Student: A methionine on a strand of this target, a CheW-like domain-containing protein, lies amid alanines and leucines, with charged residues around the wider site. Here are the sequences.

Target: MDKYVIFRVEREQYAVSIAYVVSIEKMTEPTAVPHMPDYMAGVVRIRGELVPVLDMRELLYGRAIEETDQTRLIVAAVDGLSVAFIVDEAKEIADIEPEAIKPLQLMSAERTPYVVGMAAQADRLLTVLDPRVLFAHLDEAEEIREQVAAAQAAARAGETV

Starting minibinder: METKEEKIEKLKEILFKQFKNIYKTLGSGKYSKIGDLFLIIAEFAIDYYKSKGVSKEDIKDALKKAYEEAKKENPDNEEKYKEFLDYLKKKLKQ

The predicted pose of the binder on its target:
């Protein structure tokens, strides 16, 4: 039995393995980074590190998130980088049996490689996402890594002055 | 214990949401392949309720009702909803 963070984007519920989750934070205003894609909301400082902030509603639905009191950042570890995902609501942590997660058919998996599978549990449909694959699937993933590294280096240079 | 009618209604509601979701993503351009997500959710819901004993005929009825409700709510999107409906009907033949 593995633990998942259940969250909502728009009208749908999603799950991400807690093994990838660093923290869940209240929304803070990201610092914009010029010349980045629309889904890149900016960076925030979390525990001394600059973390890129990605708008999940923009990624999945093509329109920016509308912030409310329920808006959260889910901070995930993505292959040596922490990435914050803006979600409409972070609902709870739930146990999901591995067998309950039904894998996609082959052709569907090719088109949405970031979807681990689907589960029907407690009268809800959950789309299980792999945040590492989701981030790697982004055309701008390398550019985001470079911009975050440059911003972090600039911040550290300012601190030592 | 969930009745047959409750299962059909839940499936219809799930499918209705996917019709509404495709309106927001179809024609957005940059993220057009994200629209496949809503097809995948719809296909899974159909397969799940089929496994729970909902007949193919009742699934087709739920799908048609979801389409009609989406069209009623937003008639300007009828063409996009029809494309989604036709895709799912093709999948049901398999």
């Amino acid at each position: 039995m593995d633990k998942y963070v259940i969250f909502r984007v728009e009208r749908e519920q999603y799950a991400v393995s807690i093994a990838y989750v660093v923290s869940i934070e209240k929304m803070t205003e990201p610092t914009a980074v010029p010349h980045m894609p629309d889904y890149m909301a900016g960076v925030v400082r979390i525990r001394g590190e600059l973390v890129p902030v990605l708008d999940m509603r923009e990624l999945l639905y093509g329109r920016a998130i509308e912030e409310t009191d329920q808006t959260r950042l889910i901070v995930a570890a993505v292959d040596g980088l922490s990435v914050a995902f803006i979600v409409d609501e972070a609902k709870e942590i739930a146990d999901i049996e591995p067998e309950a997660i039904k894998p996609l058919q082959l052709m569907s998996a090719e088109r949405t490689p970031y979807v681990v599978g689907m589960a029907a549990q407690a009268d809800r449909l959950l789309t299980v996402l792999d945040p590492r694959v989701l981030f790697a699937h982004l055309d701008e993933a390398e550019e985001i890594r470079e911009q975050v590294a440059a911003a972090q280096a600039a911040a550290r240079a300012g601190e030592t002055v | 214990m969930e009745t047959k009618e409750e299962k059909i209604e839940k499936l219809k509601e799930i499918l209705f949401k996917q019709f509404k979701n495709i309106y927001k993503t179809l024609g957005s351009g940059k993220y057009s392949k994200i629209g496949d997500l809503f097809l995948i959710i719809a296909e899974f819901a159909i397969d799940y309720y089929k496994s729970k004993g909902v007949s193919k005929e009742d699934i087709k009825d739920a799908l048609k009702k979801a389409y009609e409700e989406a069209k009623k709510e937003n008639p300007d999107n009828e063409e996009k909803y029809k494309e989604f409906l036709d895709y799912l009907k093709k999948k049901l033949k398999q």

How do the two meet?

Tutor: All structures and binding outcomes here are computed, and none is measured. That methionine is the target's Met118, covered by Ile41 and Phe44 from the binder's second helix. The first helix runs past the target's Leu125, Glu12 and Tyr61, while the connecting loop reaches its Tyr114 and Arg111. Each step modifies the best design so far, which we call the reference.

Student: What happens with I41Y, where the binder's isoleucine rests against Met118?

Tutor: It scores far below the reference, and no reliable bound arrangement emerges. The likely reason is that a rigid tyrosine ring needs more room than this position offers. Ile41 stays.

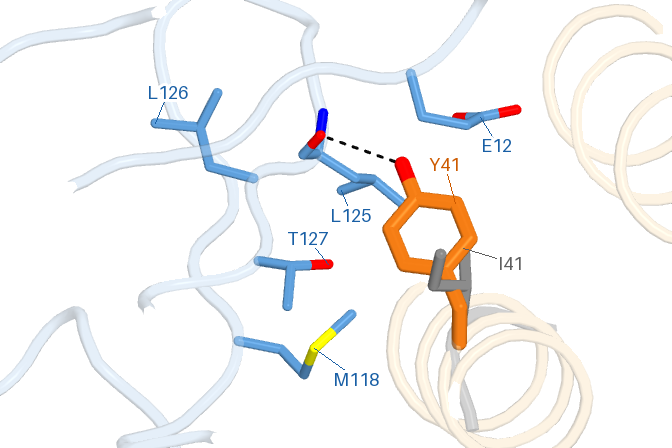
Substitution I41Y, with the old side chain gray, the new one orange, and target residues including Glu12, Met118 and Leu125 blue. The close-ups each come from a single predicted structure, whose polar contacts are dashed; a bond that most other predictions lack is treated as absent in the text.

Student: And K30L+D36M in the loop? Lys30 only grazes the target near Asp38, while Asp36 forms a salt bridge with its Arg111.

Tutor: The pair is predicted to weaken binding and is dropped. Leu30 meets the target's Leu59, and Met36 lies against Arg111 and Thr112. Nonpolar contact may be a poor exchange for the charge pair, though either substitution could be responsible.

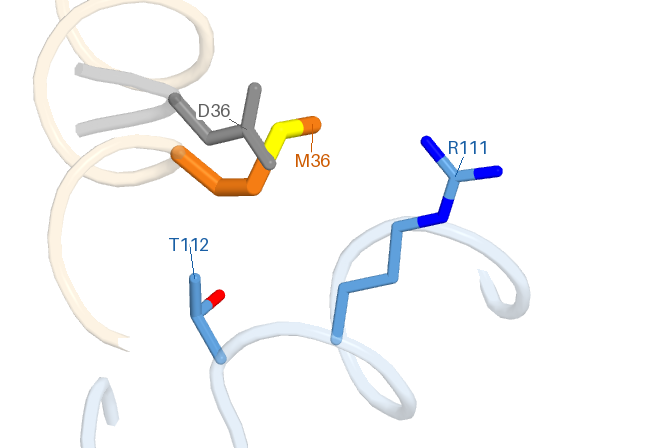
D36M beside the target's Arg111 and Thr112.

Student: D36S+L37N changes that aspartate again, along with Leu37, which leans on the target's Tyr14. How does it fare?

Tutor: It scores below the reference. Ser36 loses the salt bridge, Asn37 hydrogen-bonds to the target's Tyr14 and Tyr61, and the binder shifts. Those bonds may not repay the cost of taking an amide out of water.

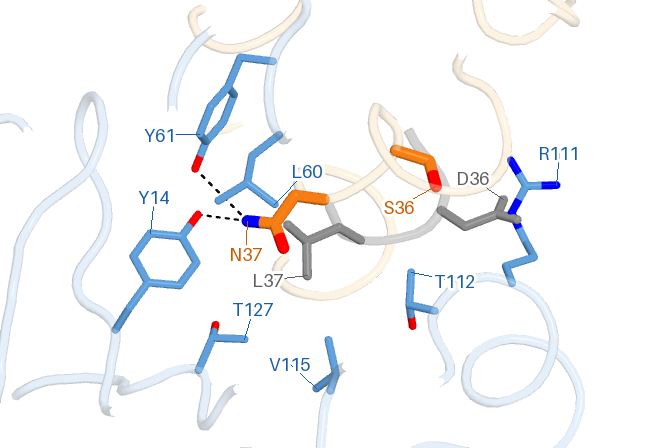
D36S+L37N among target residues including Tyr14, Tyr61 and Arg111.

Student: What about D36E+I41K, at the positions facing the target's Arg111 and Met118?

Tutor: This is predicted to diminish binding. Glu36 keeps the salt bridge, and Lys41 adds one to the target's Glu12, plus a hydrogen bond to Tyr14. Partly burying a charge beside Met118 plausibly costs more than these return, but the lysine is not tested alone.

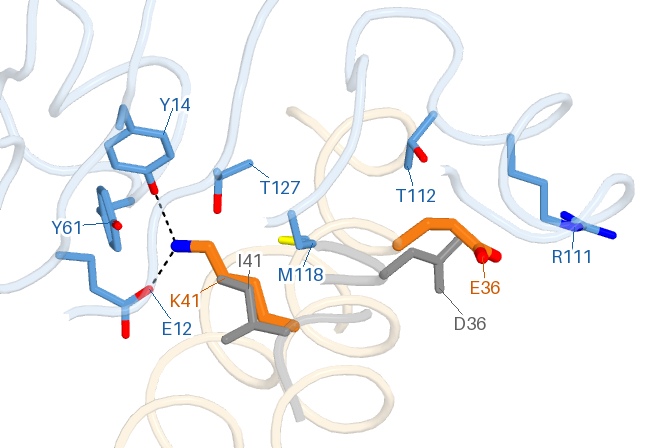
D36E+I41K with the target's Glu12, Tyr14, Arg111 and Met118.

Student: D36W+Y48E replaces Arg111's partner and the second-helix tyrosine that touches the target's Ala120. What follows?

Tutor: The variant scores below the reference. Both new side chains touch the same partners, but tryptophan cannot balance arginine's charge, and glutamate offers alanine less nonpolar surface. Either could account for the loss.

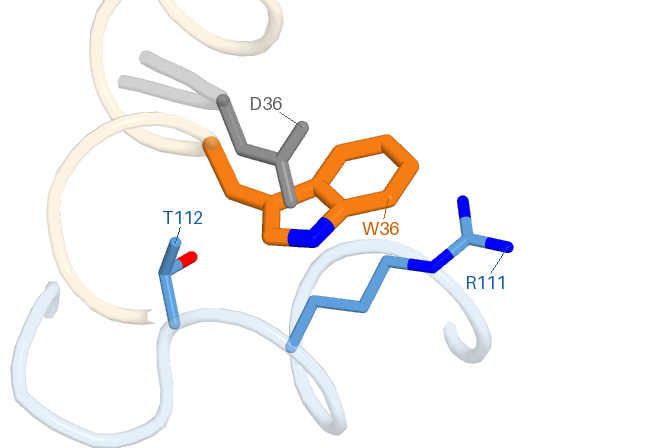
D36W near the target's Arg111 and Thr112.

Student: Glu43, on the second helix, only brushes the target's Ser108. What does E43I do?

Tutor: Predicted binding is essentially unchanged, so the starting design remains the reference. Ile43 finds no lasting partner, suggesting that this position contributes little.

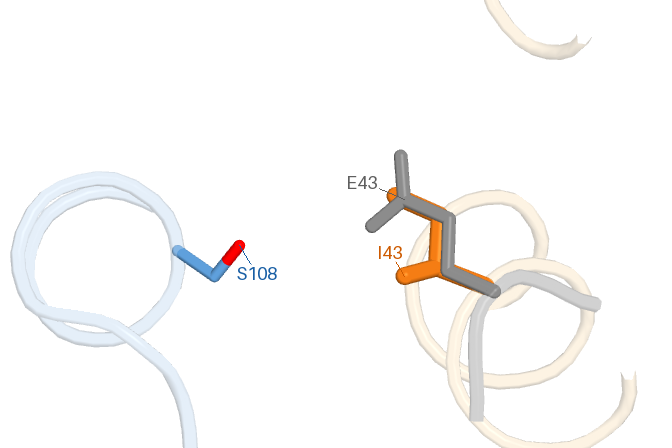
E43I and the target's Ser108.

Student: And F44I? The binder's Phe44 touches the target's Lys102, Met118, Ala119, Ala120 and Leu125.

Tutor: It is predicted to weaken binding greatly, leaving no dependable placement for the binder. Isoleucine is also hydrophobic, so shape probably matters: a short, branched side chain cannot span this patch as a flat ring does.

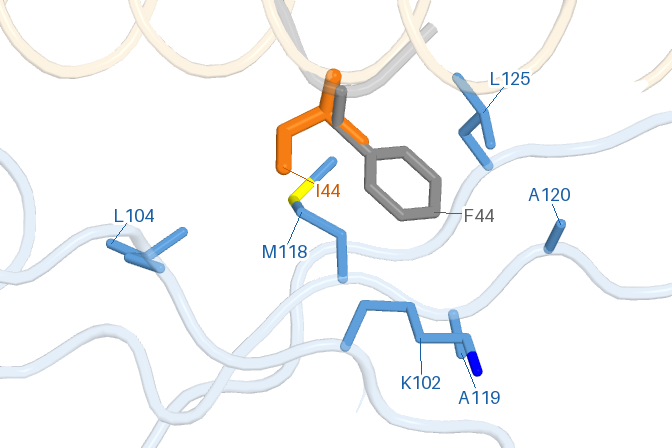
F44I amid target residues including Lys102, Met118 and Leu125.

Student: In K20W+L37Y, Lys20 starts near the target's similarly charged Arg11, and Leu37 against its Tyr14. What is the result?

Tutor: It scores far below the reference, with a complex too uncertain to read contacts from. Any relief of charge repulsion may be outweighed by crowding from one or both new rings.

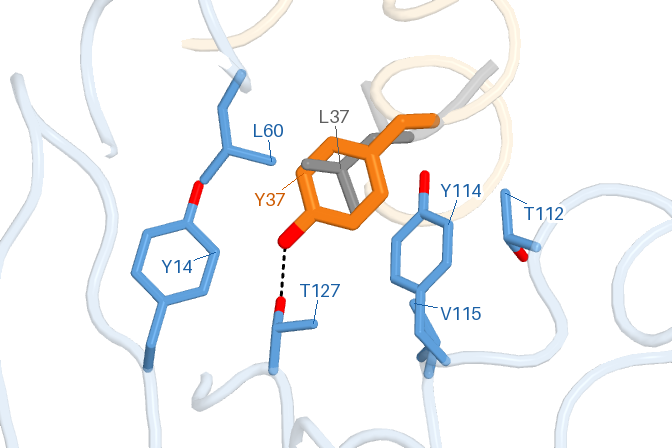
L37Y with target residues including Tyr14, Leu60 and Tyr114.

Student: How about L11V+F38Y? Leu11 in the first helix has no regular target contact, and Phe38 in the second meets the target's Tyr61.

Tutor: Together they are predicted to strengthen binding, and both enter the new reference. Neither Val11 nor Tyr38 holds a steady contact with the target, and the binder's Lys24 loses its salt bridge to Glu10. The contacts do not explain this gain, and neither substitution can be credited alone.

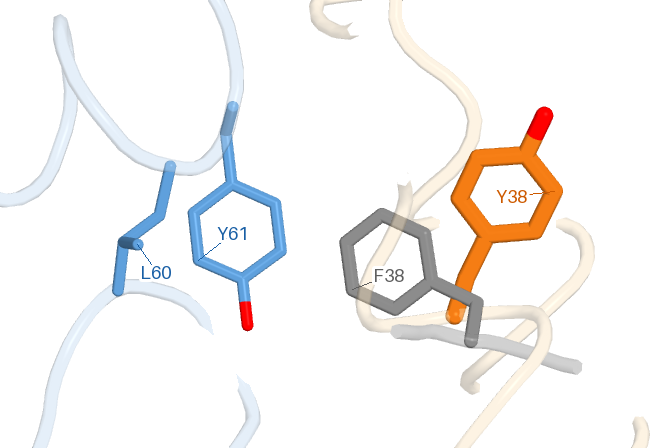
F38Y beside the target's Leu60 and Tyr61.

Student: In this reference, loop residue Lys33 pairs with the target's Asp139 and makes a backbone hydrogen bond to His137. Tyr48 still meets Ala120. What does K33M+Y48F give?

Tutor: Binding is predicted to diminish sharply. Met33 settles among the target's Leu59, Tyr114, Leu134 and His137, neighbouring loop contacts rearrange, and Phe48 stays on Ala120. Losing the salt bridge or the tyrosine hydroxyl could be to blame.

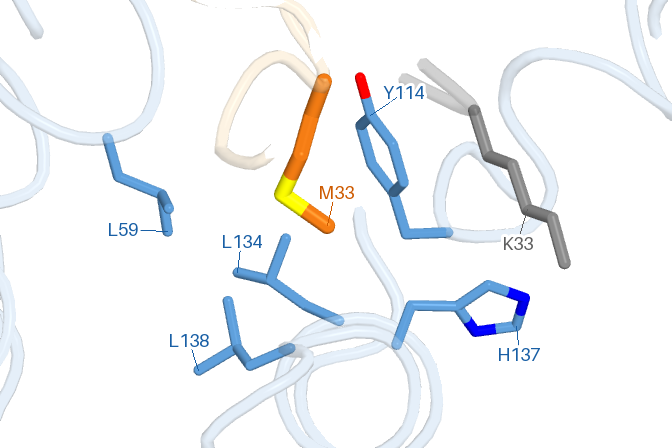
K33M, with the old binder overlaid on the new pose, near the target's Leu59, Tyr114, Leu134 and His137.

Student: And I40T+F44I? Ile40 lies against the target's Leu104, Ser108 and Thr112, and Phe44 against Lys102, Met118 and Leu125.

Tutor: This step scores far below the reference and yields no trustworthy complex. F44I alone does the same to the starting design, so it may suffice here, leaving threonine's effect unclear.

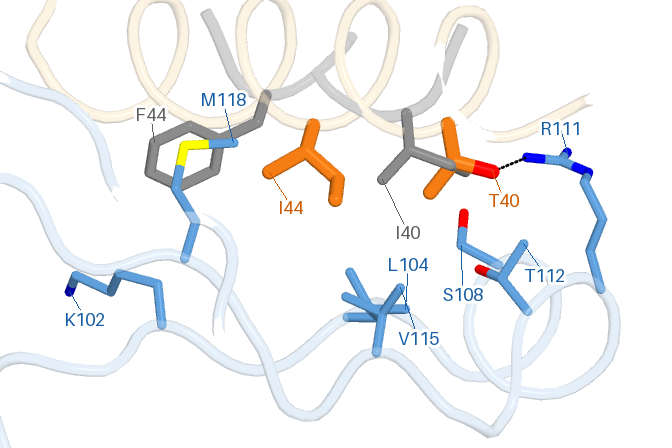
I40T+F44I with target residues including Leu104, Thr112 and Met118.

Student: Lys17, on the first helix, makes only glancing contact with the target's Arg11 and Glu12. What about K17R?

Tutor: It is predicted to boost binding greatly and joins the reference. Arg17 lies along Arg11 and forms a salt bridge with Glu12, while the binder's Asn21 gives up its hydrogen bond to that glutamate. Since the charge is unchanged, the gain probably comes from arginine's longer reach and its flat guanidinium group, which pairs well with a carboxylate.

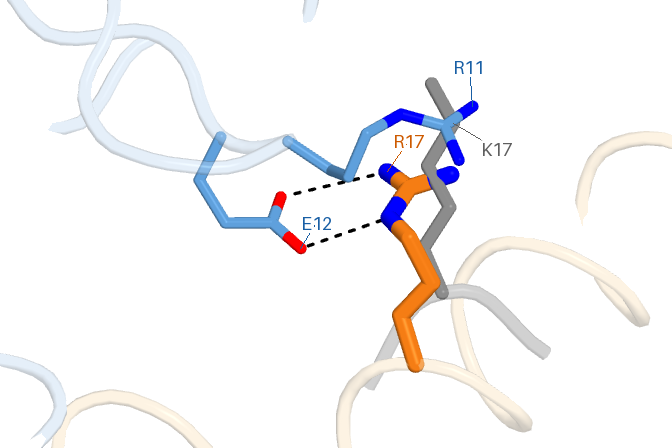
K17R beside the target's Arg11 and Glu12.

Student: The binder's Glu2 sits near another negative charge, the target's Asp123. Does E2Y matter?

Tutor: It scores about level with the reference and is not kept. Tyr2 rests against Asp123, but the repulsion it removes may be mild so near the chain's end, where side chains can often move aside.

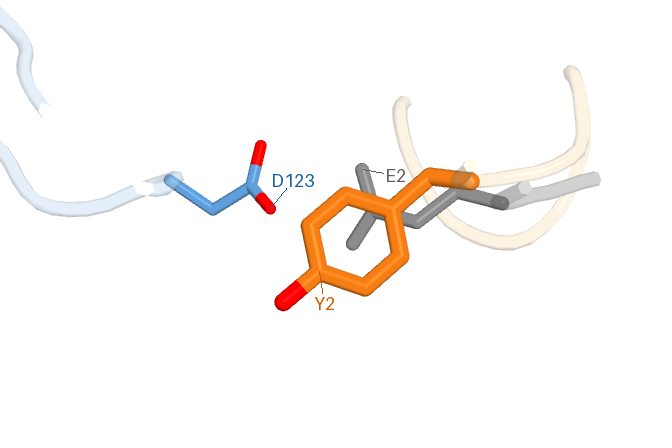
E2Y and the target's Asp123.

Student: What of E43T+F44L? Glu43 skims the target's Gln105 and Ser108, and Phe44 covers the Met118 patch.

Tutor: The combination is predicted to weaken binding. The binder shifts, placing Thr43 on the target's Leu106 and Met107, and Leu44 on Leu104, Val115, Gly117 and Met118. Leucine seems unable to reproduce the ring's fit over Ala120 and Leu125, although threonine may contribute to the move.

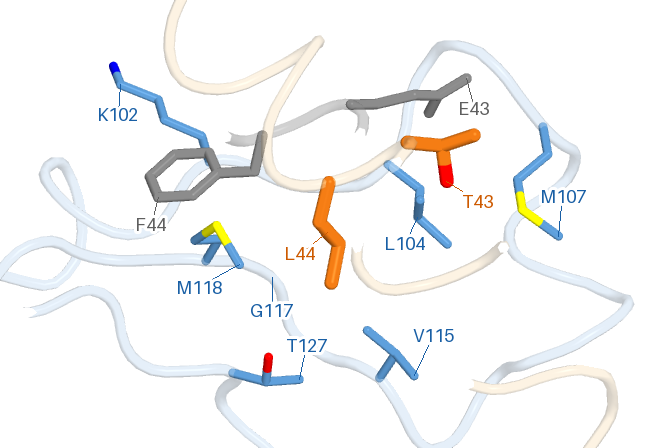
E43T+F44L among target residues including Leu104, Met107 and Met118.

Student: K10Q+K24D alters the first helix. Lys10 hardly reaches the target's Asp123, while Lys24 touches Tyr61 close to the positive Arg63. How does it compare?

Tutor: It scores below the reference. Asp24 gains salt bridges with the target's Arg11 and Arg63 but approaches the negative Glu10, and Gln10 has no stable partner. The binder's Lys33 also loses its bridge to Asp139. On this mixed surface, reversing a charge may simply trade one repulsion for another.

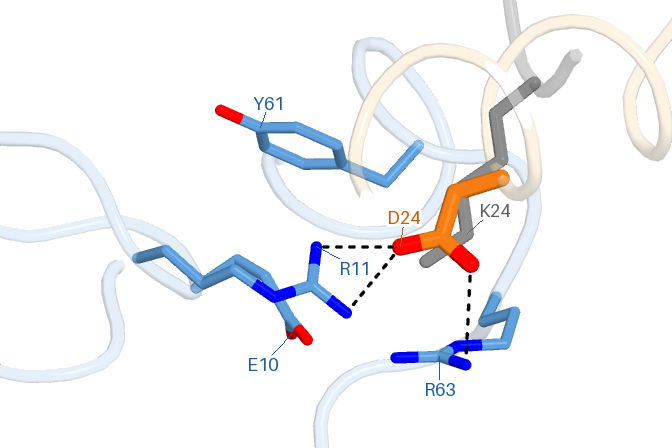
K24D with the target's Glu10, Arg11, Tyr61 and Arg63.

Student: And I14W, where the first helix rests on the target's Leu125?

Tutor: That is predicted to diminish binding severely, and the binder has no convincing position on the target. Tryptophan is probably too bulky for the space between helix and strand.

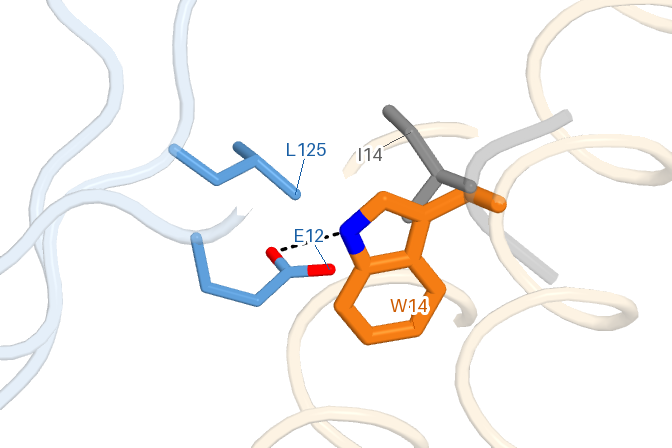
I14W near the target's Glu12 and Leu125.

Student: What happens with K10R+R17K? Lys10 is at the fringe of the target's Asp123, and Arg17 engages Arg11 and Glu12.

Tutor: The swap scores far below the reference. Arg10 still scarcely reaches Asp123, and Lys17 loses the salt bridge. Given the earlier result for K17R alone, the reversal is the likely cause. Overall charge is preserved, so the arginine's location appears to be what counts.

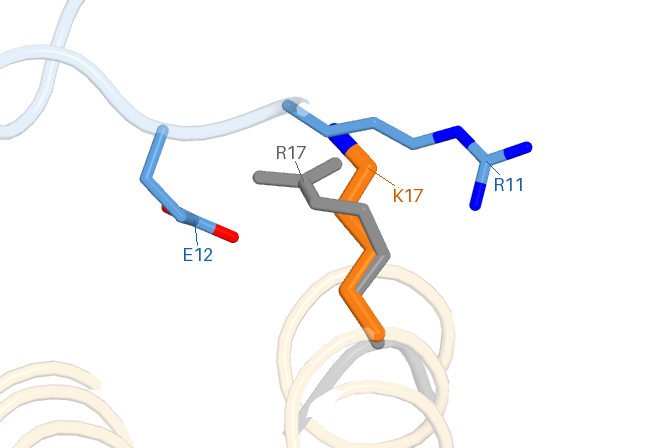
R17K beside the target's Arg11 and Glu12.

Student: How does I40T+F44H fare? Ile40 touches the target's Leu104, Ser108, Thr112 and Met118, adjoining the patch under Phe44.

Tutor: It is predicted to weaken binding greatly. Thr40 keeps Leu104 and hydrogen-bonds to Thr112, while His44 retains only Lys102 and Met118. Smaller, more polar side chains probably cover this largely hydrophobic surface poorly, though their effects cannot be separated.

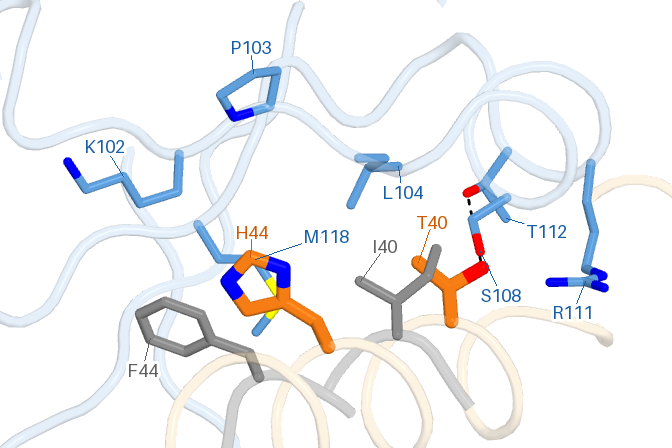
I40T+F44H with target residues including Lys102, Leu104, Thr112 and Met118.

Student: Which design comes out best overall?

Tutor: The one carrying L11V+F38Y+K17R, which scores far above the start.

Final minibinder: METKEEKIEKVKEILFRQFKNIYKTLGSGKYSKIGDLYLIIAEFAIDYYKSKGVSKEDIKDALKKAYEEAKKENPDNEEKYKEFLDYLKKKLKQ

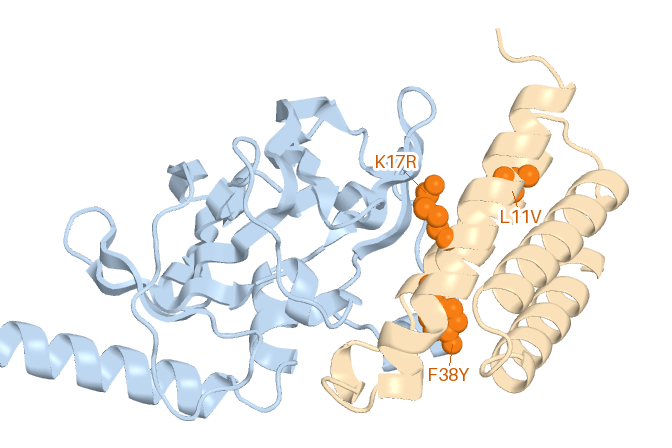
The whole final complex, with the target pale blue, the binder pale orange, and the side chains changed by L11V+F38Y+K17R as orange spheres.

Student: So what does this target want from a binder?

Tutor: The predictions favor a closely fitted hydrophobic centre with well-placed charges around it. On the binder, that means phenylalanine at 44 over the target's Met118 patch, compact isoleucines at 14 and 41, and arginine at 17 to reach the target's Glu12.

Evidence from paired substitutions is less direct, but it supports keeping the binder's nonpolar Leu37 and Ile40, its Tyr48, and the salt bridges from Lys33 and Asp36 to the target's Asp139 and Arg111. Val11 and Tyr38 are favored together for reasons that remain unclear, while positions 2 and 43 tolerate the single substitutions tried.

The predictions argue against large rings at 14 and 41, and against smaller or more polar side chains at 44. They also caution against adding polar contacts at the expense of hydrophobic ones, since the variants with new hydrogen bonds from 37, 40 or 41 all score below their references.